# Nanobody substitutions against Methanocella ACR

A histidine on a β-strand marks this site on ACR, a Methanocella protein, alongside a helix and loops rich in phenylalanine and methionine. The structures and binding outcomes described here all come from computation, and none has been measured.

Target sequence: MAVLRKGDGTVVASEVEMADTLLKQTIGLMFRKSIPSGYAMIFDMRREQYISIHMMFVFFPIDLVYLDRNRRIIDIKRHLRPWIGVAAAKKPARYAIELPDGTVEACGLKESETLEW

Starting nanobody (VHH) sequence: QVQLQESGGGLVQPGSSLRLSCAASGFTFSDFYMHWVRQAPGKGPEWVSIIDPDGDTINYATSVKGRFSISRDNPSKTLYLQMNSLRPEDSAVYYCARIGIYEDDRGRYHVHLAYRGQGTQVTVSS

Predicted structure:
Amino acid sequence: MAVLRKGDGTVVASEVEMADTLLKQTIGLMFRKSIPSGYAMIFDMRREQYISIHMMFVFFPIDLVYLDRNRRIIDIKRHLRPWIGVAAAKKPARYAIELPDGTVEACGLKESETLEW
Amino acid sequence: QVQLQESGGGLVQPGSSLRLSCAASGFTFSDFYMHWVRQAPGKGPEWVSIIDPDGDTINYATSVKGRFSISRDNPSKTLYLQMNSLRPEDSAVYYCARIGIYEDDRGRYHVHLAYRGQGTQVTVSS
Repeated sequence: MAVLRKGDGTVVASEVEMADTLLKQTIGLMFRKSIPSGYAMIFDMRREQYISIHMMFVFFPIDLVYLDRNRRIIDIKRHLRPWIGVAAAKKPARYAIELPDGTVEACGLKESETLEW
Repeated sequence: QVQLQESGGGLVQPGSSLRLSCAASGFTFSDFYMHWVRQAPGKGPEWVSIIDPDGDTINYATSVKGRFSISRDNPSKTLYLQMNSLRPEDSAVYYCARIGIYEDDRGRYHVHLAYRGQGTQVTVSS
């Protein structure tokens, strides 16, 4: 099982789901009642590109981090609102990581930090 | 402009069948994955089924697998849901949806972008 960590070893998530099939990438967190604390969904988009994530059919707020190909945080979106939230990366990203609401603050995630999994 | 219009709902008894249709316009229907989504009163929407552009890859929610069948006719730009062995818990408004990963004309990559119609009501009661 993969674990999402900061460079200093801090655990960000211990229950990691890889969005590694087209179906998982299409649905993401849609239609789920909730996600547990310590959860992350990691989207590997395969190339750096401008990515916009929409919250339609997502019923709870989330935090979202965008990473470059070196797994460095390049953009952070906190408290994306259910249903209506839209989060466009400010720079090209290779990865997007969806996290429980409040994870960015609780773990002190900041731009320029590198994440491991 | 993307438009989706569902039809074929109704009031039926448990064990009955219904066939839903969805007329699509305003986009190249044959290029897109299509979905059925349903919403019961007082509940959040529930994903039901997905079909790929060619009709080769199909999946269903566990709650409907074996009873529902998704299909499409690309020349007529129409999506279908055959619902057999209907149960009271299948009562919901059913929406046809285009949900997917999409690269727009400006190269922006949209994840979870969704469009849906107004829905058609299915009510299953004795």

Numbering runs sequentially along each chain, with no antibody scheme, and all substitutions are in the binder. In the starting model, CDR3 pairs with the target backbone at Tyr50, Ser52 and that histidine, His54, while framework residues cover target Phe31 and Phe57. Each design is compared with the parent sequence, meaning the best one so far.

Design 1. His112→Pro replaces a CDR3 histidine that rests against target Gly28, Met30 and Phe43. Against the target, this form is predicted to perform worse than the parent sequence. No reliable bound structure emerges. Proline may both give up the histidine's packing and constrain the loop backbone.

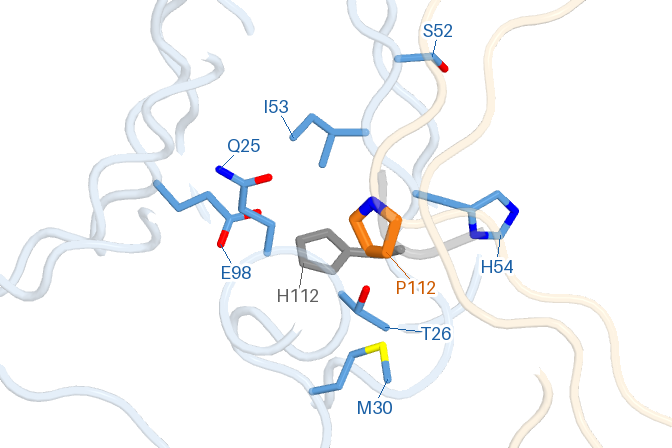
His112→Pro near target Met30 and His54, with the old side chain in gray, the new one in orange and target residues in blue. Each close-up shows one of several predicted models, with close polar atoms joined by dashes; some don't hold up in repeat predictions, and the text doesn't count them.

Design 2. His110→Ser changes the CDR3 residue whose side chain hydrogen-bonds to target His54. The predicted call is reduced binding. The variant cannot be placed with confidence, but serine may be too short to engage His54 in the same way.

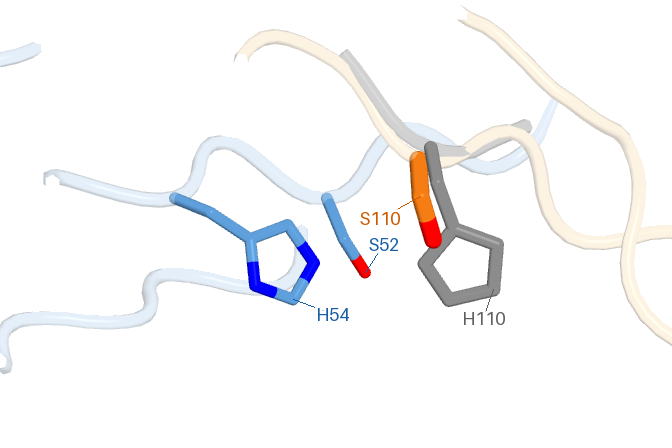
His110→Ser beside target Ser52 and His54.

Design 3. His112→Ser puts a small polar residue where histidine meets target Gly28, Met30 and Phe43. Introduced into the parent sequence, it produces a predicted loss in binding. The bound arrangement is uncertain. Since serine lacks proline's backbone restrictions, losing the histidine side chain probably matters in itself.

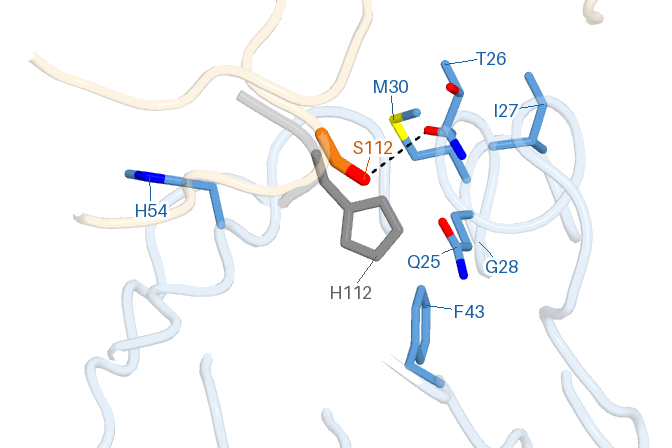
His112→Ser with target Gly28, Met30 and Phe43.

Design 4. Tyr109→Val and Leu113→Gly shrink CDR3 side chains that lie against target Gln49 and His54, respectively. Once both are made, the binder is expected to grip the target more tightly than the parent sequence does. Val109 keeps the Gln49 contact and the backbone hydrogen bonds to target Tyr50 and Ser52, while Gly113 only grazes His54. Binder Arg108 gains hydrogen bonds to target Ser52 and the Ile51 backbone, and binder Ile99 reaches target Thr26. The loop may seat better, though neither substitution can be credited alone. Both carry forward.

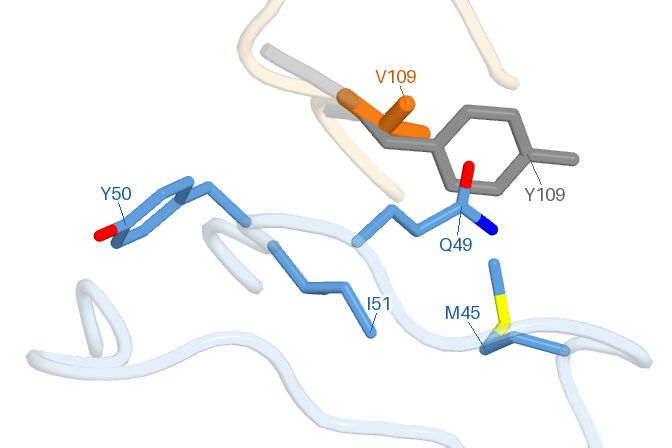
Tyr109→Val next to target Gln49 and Tyr50.

Design 5. Tyr33→Ile, His110→Phe and His112→Pro come together. Tyr33, in CDR1, touches target Leu22, and His110 bonds to target His54. His112 now bonds to the target Gln25 backbone amid neighbors including Met30 and Phe43. With these introduced, the modelled interaction weakens greatly. There is no dependable pose, but removing both histidines is a plausible cause.

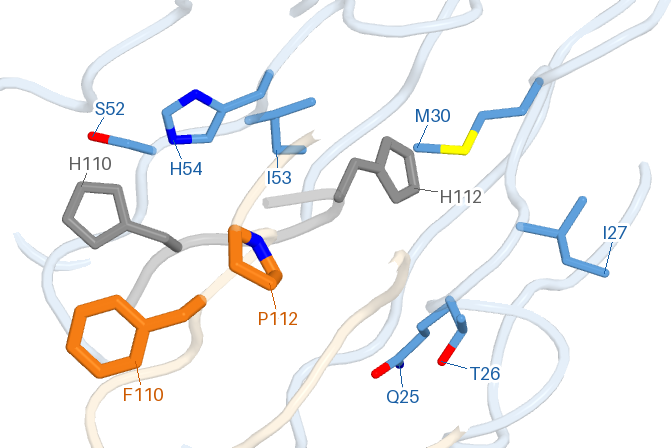
His112→Pro and His110→Phe laid onto the earlier design's pose, near target Gln25, Met30 and His54.

Design 6. Tyr33→Ile alone exchanges the aromatic ring on target Leu22 for a branched aliphatic group. This form is predicted to perform better than the parent sequence. Ile33 still contacts Leu22, binder Thr57 joins it there, and binder Trp47 reaches target Leu23, although Ile99 leaves target Thr26 and His112 loses its bond to target Gln25. A smaller hydrophobic residue may let the helix settle closer. Ile33 carries forward, and the result suggests that the histidine substitutions caused the loss in design 5.

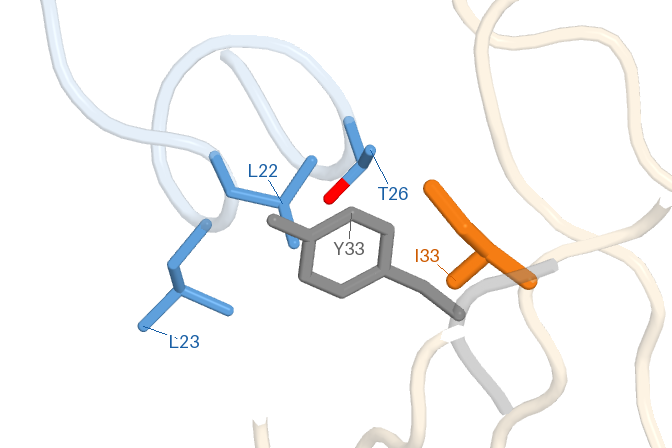
Tyr33→Ile with target Leu22, Leu23 and Thr26.

Design 7. His110→Arg puts a long, charged side chain in place of the ring that touches and hydrogen-bonds to target His54. The predicted call is sharply reduced binding. No trustworthy complex results. Arginine's length or charge may suit this spot poorly.

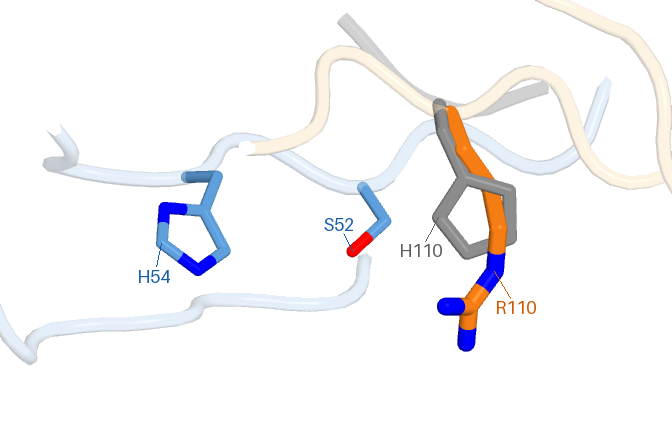
His110→Arg near target Ser52 and His54.

Design 8. Ile33→His and His110→Thr alter the contacts with target Leu22 and His54, respectively. Introduced into the parent sequence, they produce a large computed loss in binding. Both new residues touch the same partners, but Thr110 makes no hydrogen bond. Binder Trp47 and Thr57 lose their contacts with the helix leucines, and Arg108 loses its bond to target Ile51. A new salt bridge from binder Glu103 to target Arg47 apparently cannot compensate. Each substitution's share is unresolved.

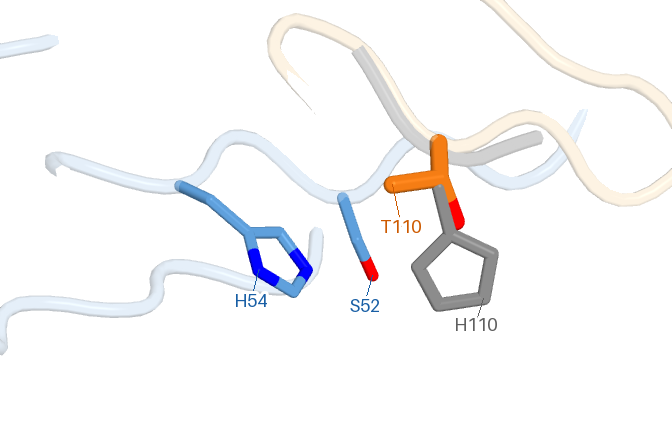
His110→Thr alongside target Ser52 and His54.

Design 9. Ile101→Pro, Val109→Gly and His112→Pro all fall in CDR3. Ile101 lies on target Gln25, Val109 on target Gln49, and His112 on target Ile27, Met30 and Phe43, with a bond to the Thr26 backbone. Once these are made, the binder is expected to grip far more loosely than the parent sequence does. Its placement is unresolved. Two prolines and a glycine could distort the loop, on top of the cost of losing His112.

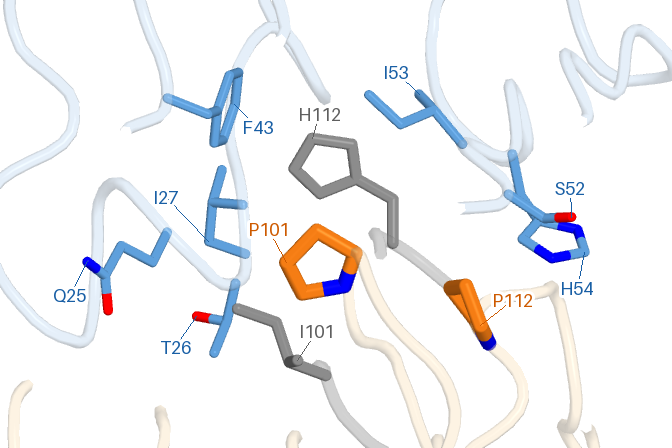
His112→Pro and Ile101→Pro laid onto the earlier design's pose, near target Gln25, Thr26 and Phe43.

Design 10. Val109→Thr, Val111→Met and Gly113→Leu change alternating CDR3 positions. Val109 contacts target Gln49, Val111 sits among target Phe43, Met45 and Ile53, and Gly113 scarcely reaches target His54. With all three introduced, the modelled interaction strengthens. Thr109 hydrogen-bonds to Gln49, Met111 adds target Ile51 to its hydrophobic neighbors, and Leu113 again covers His54. The backbone pairing persists, and binder Ile33 picks up target Thr26. Fuller packing and a polar partner for the glutamine may both help, but their effects are not separated. All three carry forward.

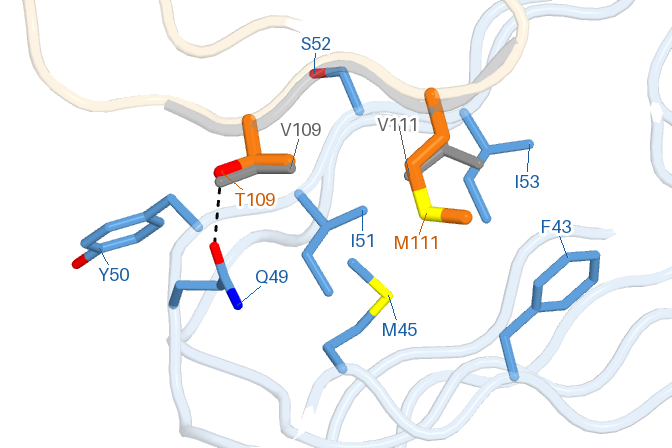
Val111→Met and Val109→Thr with target Phe43, Met45, Gln49, Ile51 and Ile53.

Design 11. His110→Phe and His112→Pro replace the side chains bonded to target His54 and the target Gln25 backbone, respectively. This form is predicted to perform far worse than the parent sequence. No convincing bound structure is found. Neither new side chain can hydrogen-bond, and the remodelled neighboring positions seem unable to make up for the missing histidines.

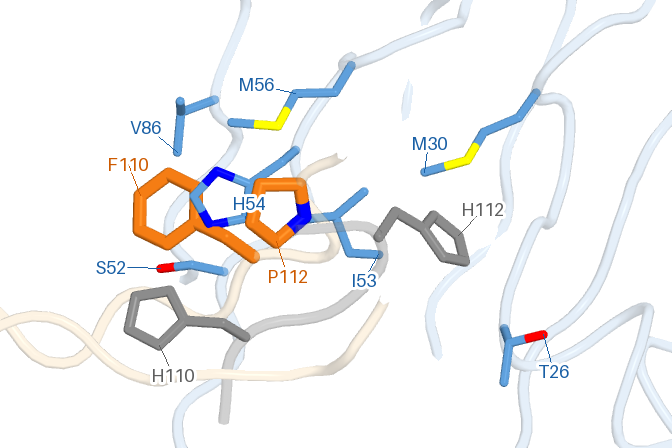
His112→Pro and His110→Phe laid onto the earlier design's pose, beside target Thr26, Met30 and His54.

Design 12. Ile101→Asn swaps the hydrophobic CDR3 residue against target Gln25 for an amide. The predicted call is enhanced binding. Asn101 only brushes target Gln25 and Met45, so the contacts do not explain the gain. Asn101 carries forward.

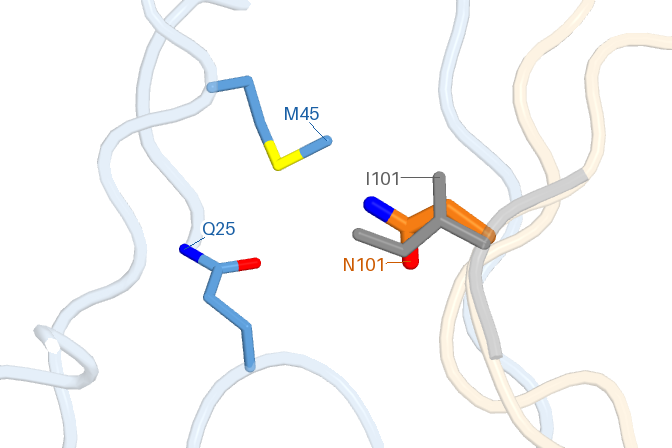
Ile101→Asn near target Gln25 and Met45.

Design 13. Arg108→Trp replaces a CDR3 residue that lies along target Tyr50 and hydrogen-bonds to Ser52 and the backbones of Ile51 and Ala89. Introduced into the parent sequence, it produces a predicted loss in binding. Trp108 contacts target Tyr50, Ile51, Ser52 and Ala88 but forms none of those bonds. Broader packing seems a poor trade for arginine's hydrogen-bond donors.

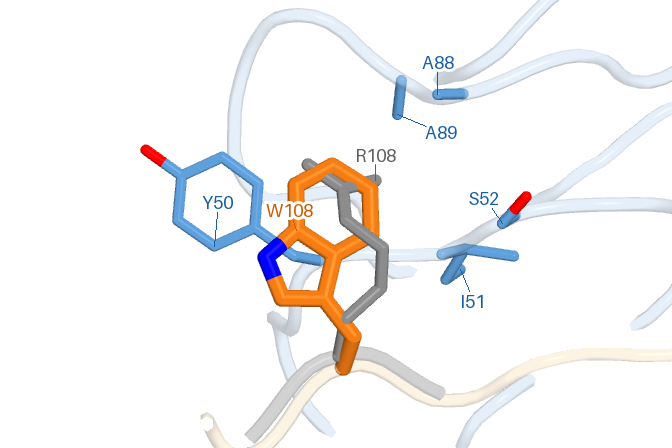
Arg108→Trp with target Tyr50, Ile51, Ser52, Ala88 and Ala89.

Design 14. Ile50→Thr, Arg108→Asn and His112→Met are combined. Binder Ile50, in CDR2, touches target Leu22 and Leu23. Arg108 bonds to target Ile51, Ser52 and Ala89, while His112 meets target Phe43 and bonds to the Thr26 backbone. Once these are made, the binder is expected to grip more loosely than the parent sequence does. Thr50 keeps only Leu23, and Asn108 hardly reaches target Tyr50. Met112 nestles among target Ile27, Met30, Phe43 and Ile53. The lost hydrogen bonds may outweigh that packing, though no single cause is isolated.

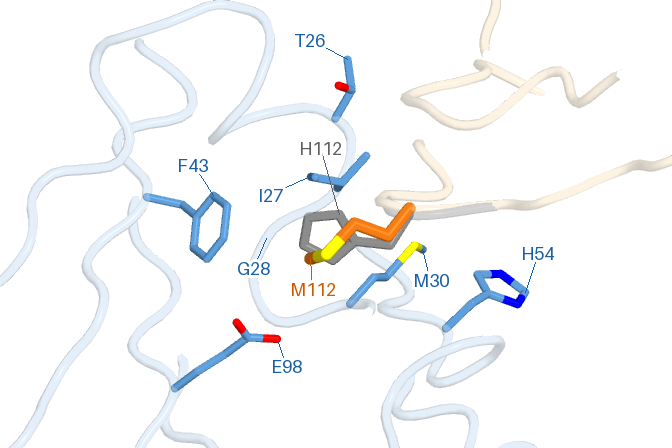
His112→Met among target Thr26, Ile27, Met30 and Phe43.

Design 15. His110→Val places a small hydrophobic residue where histidine bonds to target His54. Once it is introduced, the modelled interaction weakens. Val110 makes only glancing contact with target Ser52 and His54, and binder Arg108 loses its bonds to target Ile51, Ser52 and Ala89. His110 may therefore help position the surrounding loop as well.

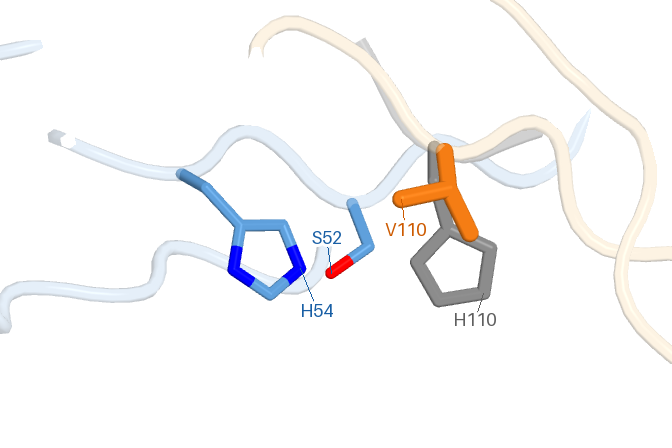
His110→Val next to target Ser52 and His54.

Design 12 is the best overall. It differs from the start by Tyr33→Ile, Ile101→Asn, Tyr109→Thr and Val111→Met, and it is predicted to bind far better, with a confidently modelled interface.

Final sequence: QVQLQESGGGLVQPGSSLRLSCAASGFTFSDFIMHWVRQAPGKGPEWVSIIDPDGDTINYATSVKGRFSISRDNPSKTLYLQMNSLRPEDSAVYYCARIGNYEDDRGRTHMHLAYRGQGTQVTVSS

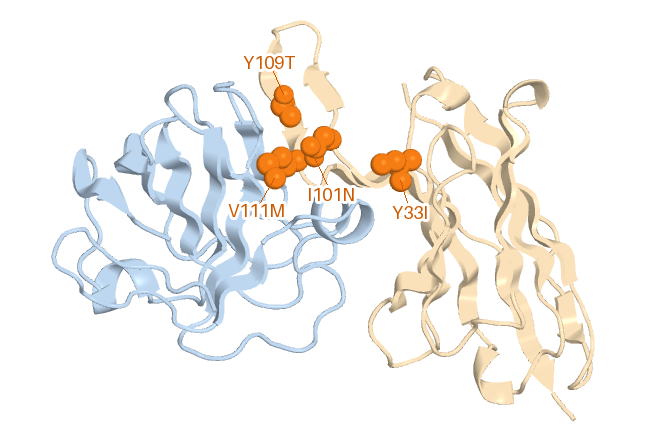
The whole final complex, with the target in pale blue, the binder in pale orange and side chains that differ from the start as orange spheres.

The predictions favor a binder that pairs CDR3 positions 109 and 111 with the target backbone from Tyr50 to His54, supported by hydrogen bonds from Arg108, His110 and His112. As a group, they favor a small polar residue at 109, a longer hydrophobic one at 111 and leucine at 113. Asparagine is preferred to isoleucine at 101, and isoleucine to tyrosine at 33, facing the target helix. Binder Val37, Pro45, Trp47, Ile99 and Ala114 cover the hydrophobic patch around target Phe31 and Phe57, although no design varies them. The predictions argue against replacing either histidine, placing proline at 112, or trading Arg108's hydrogen bonds for bulk.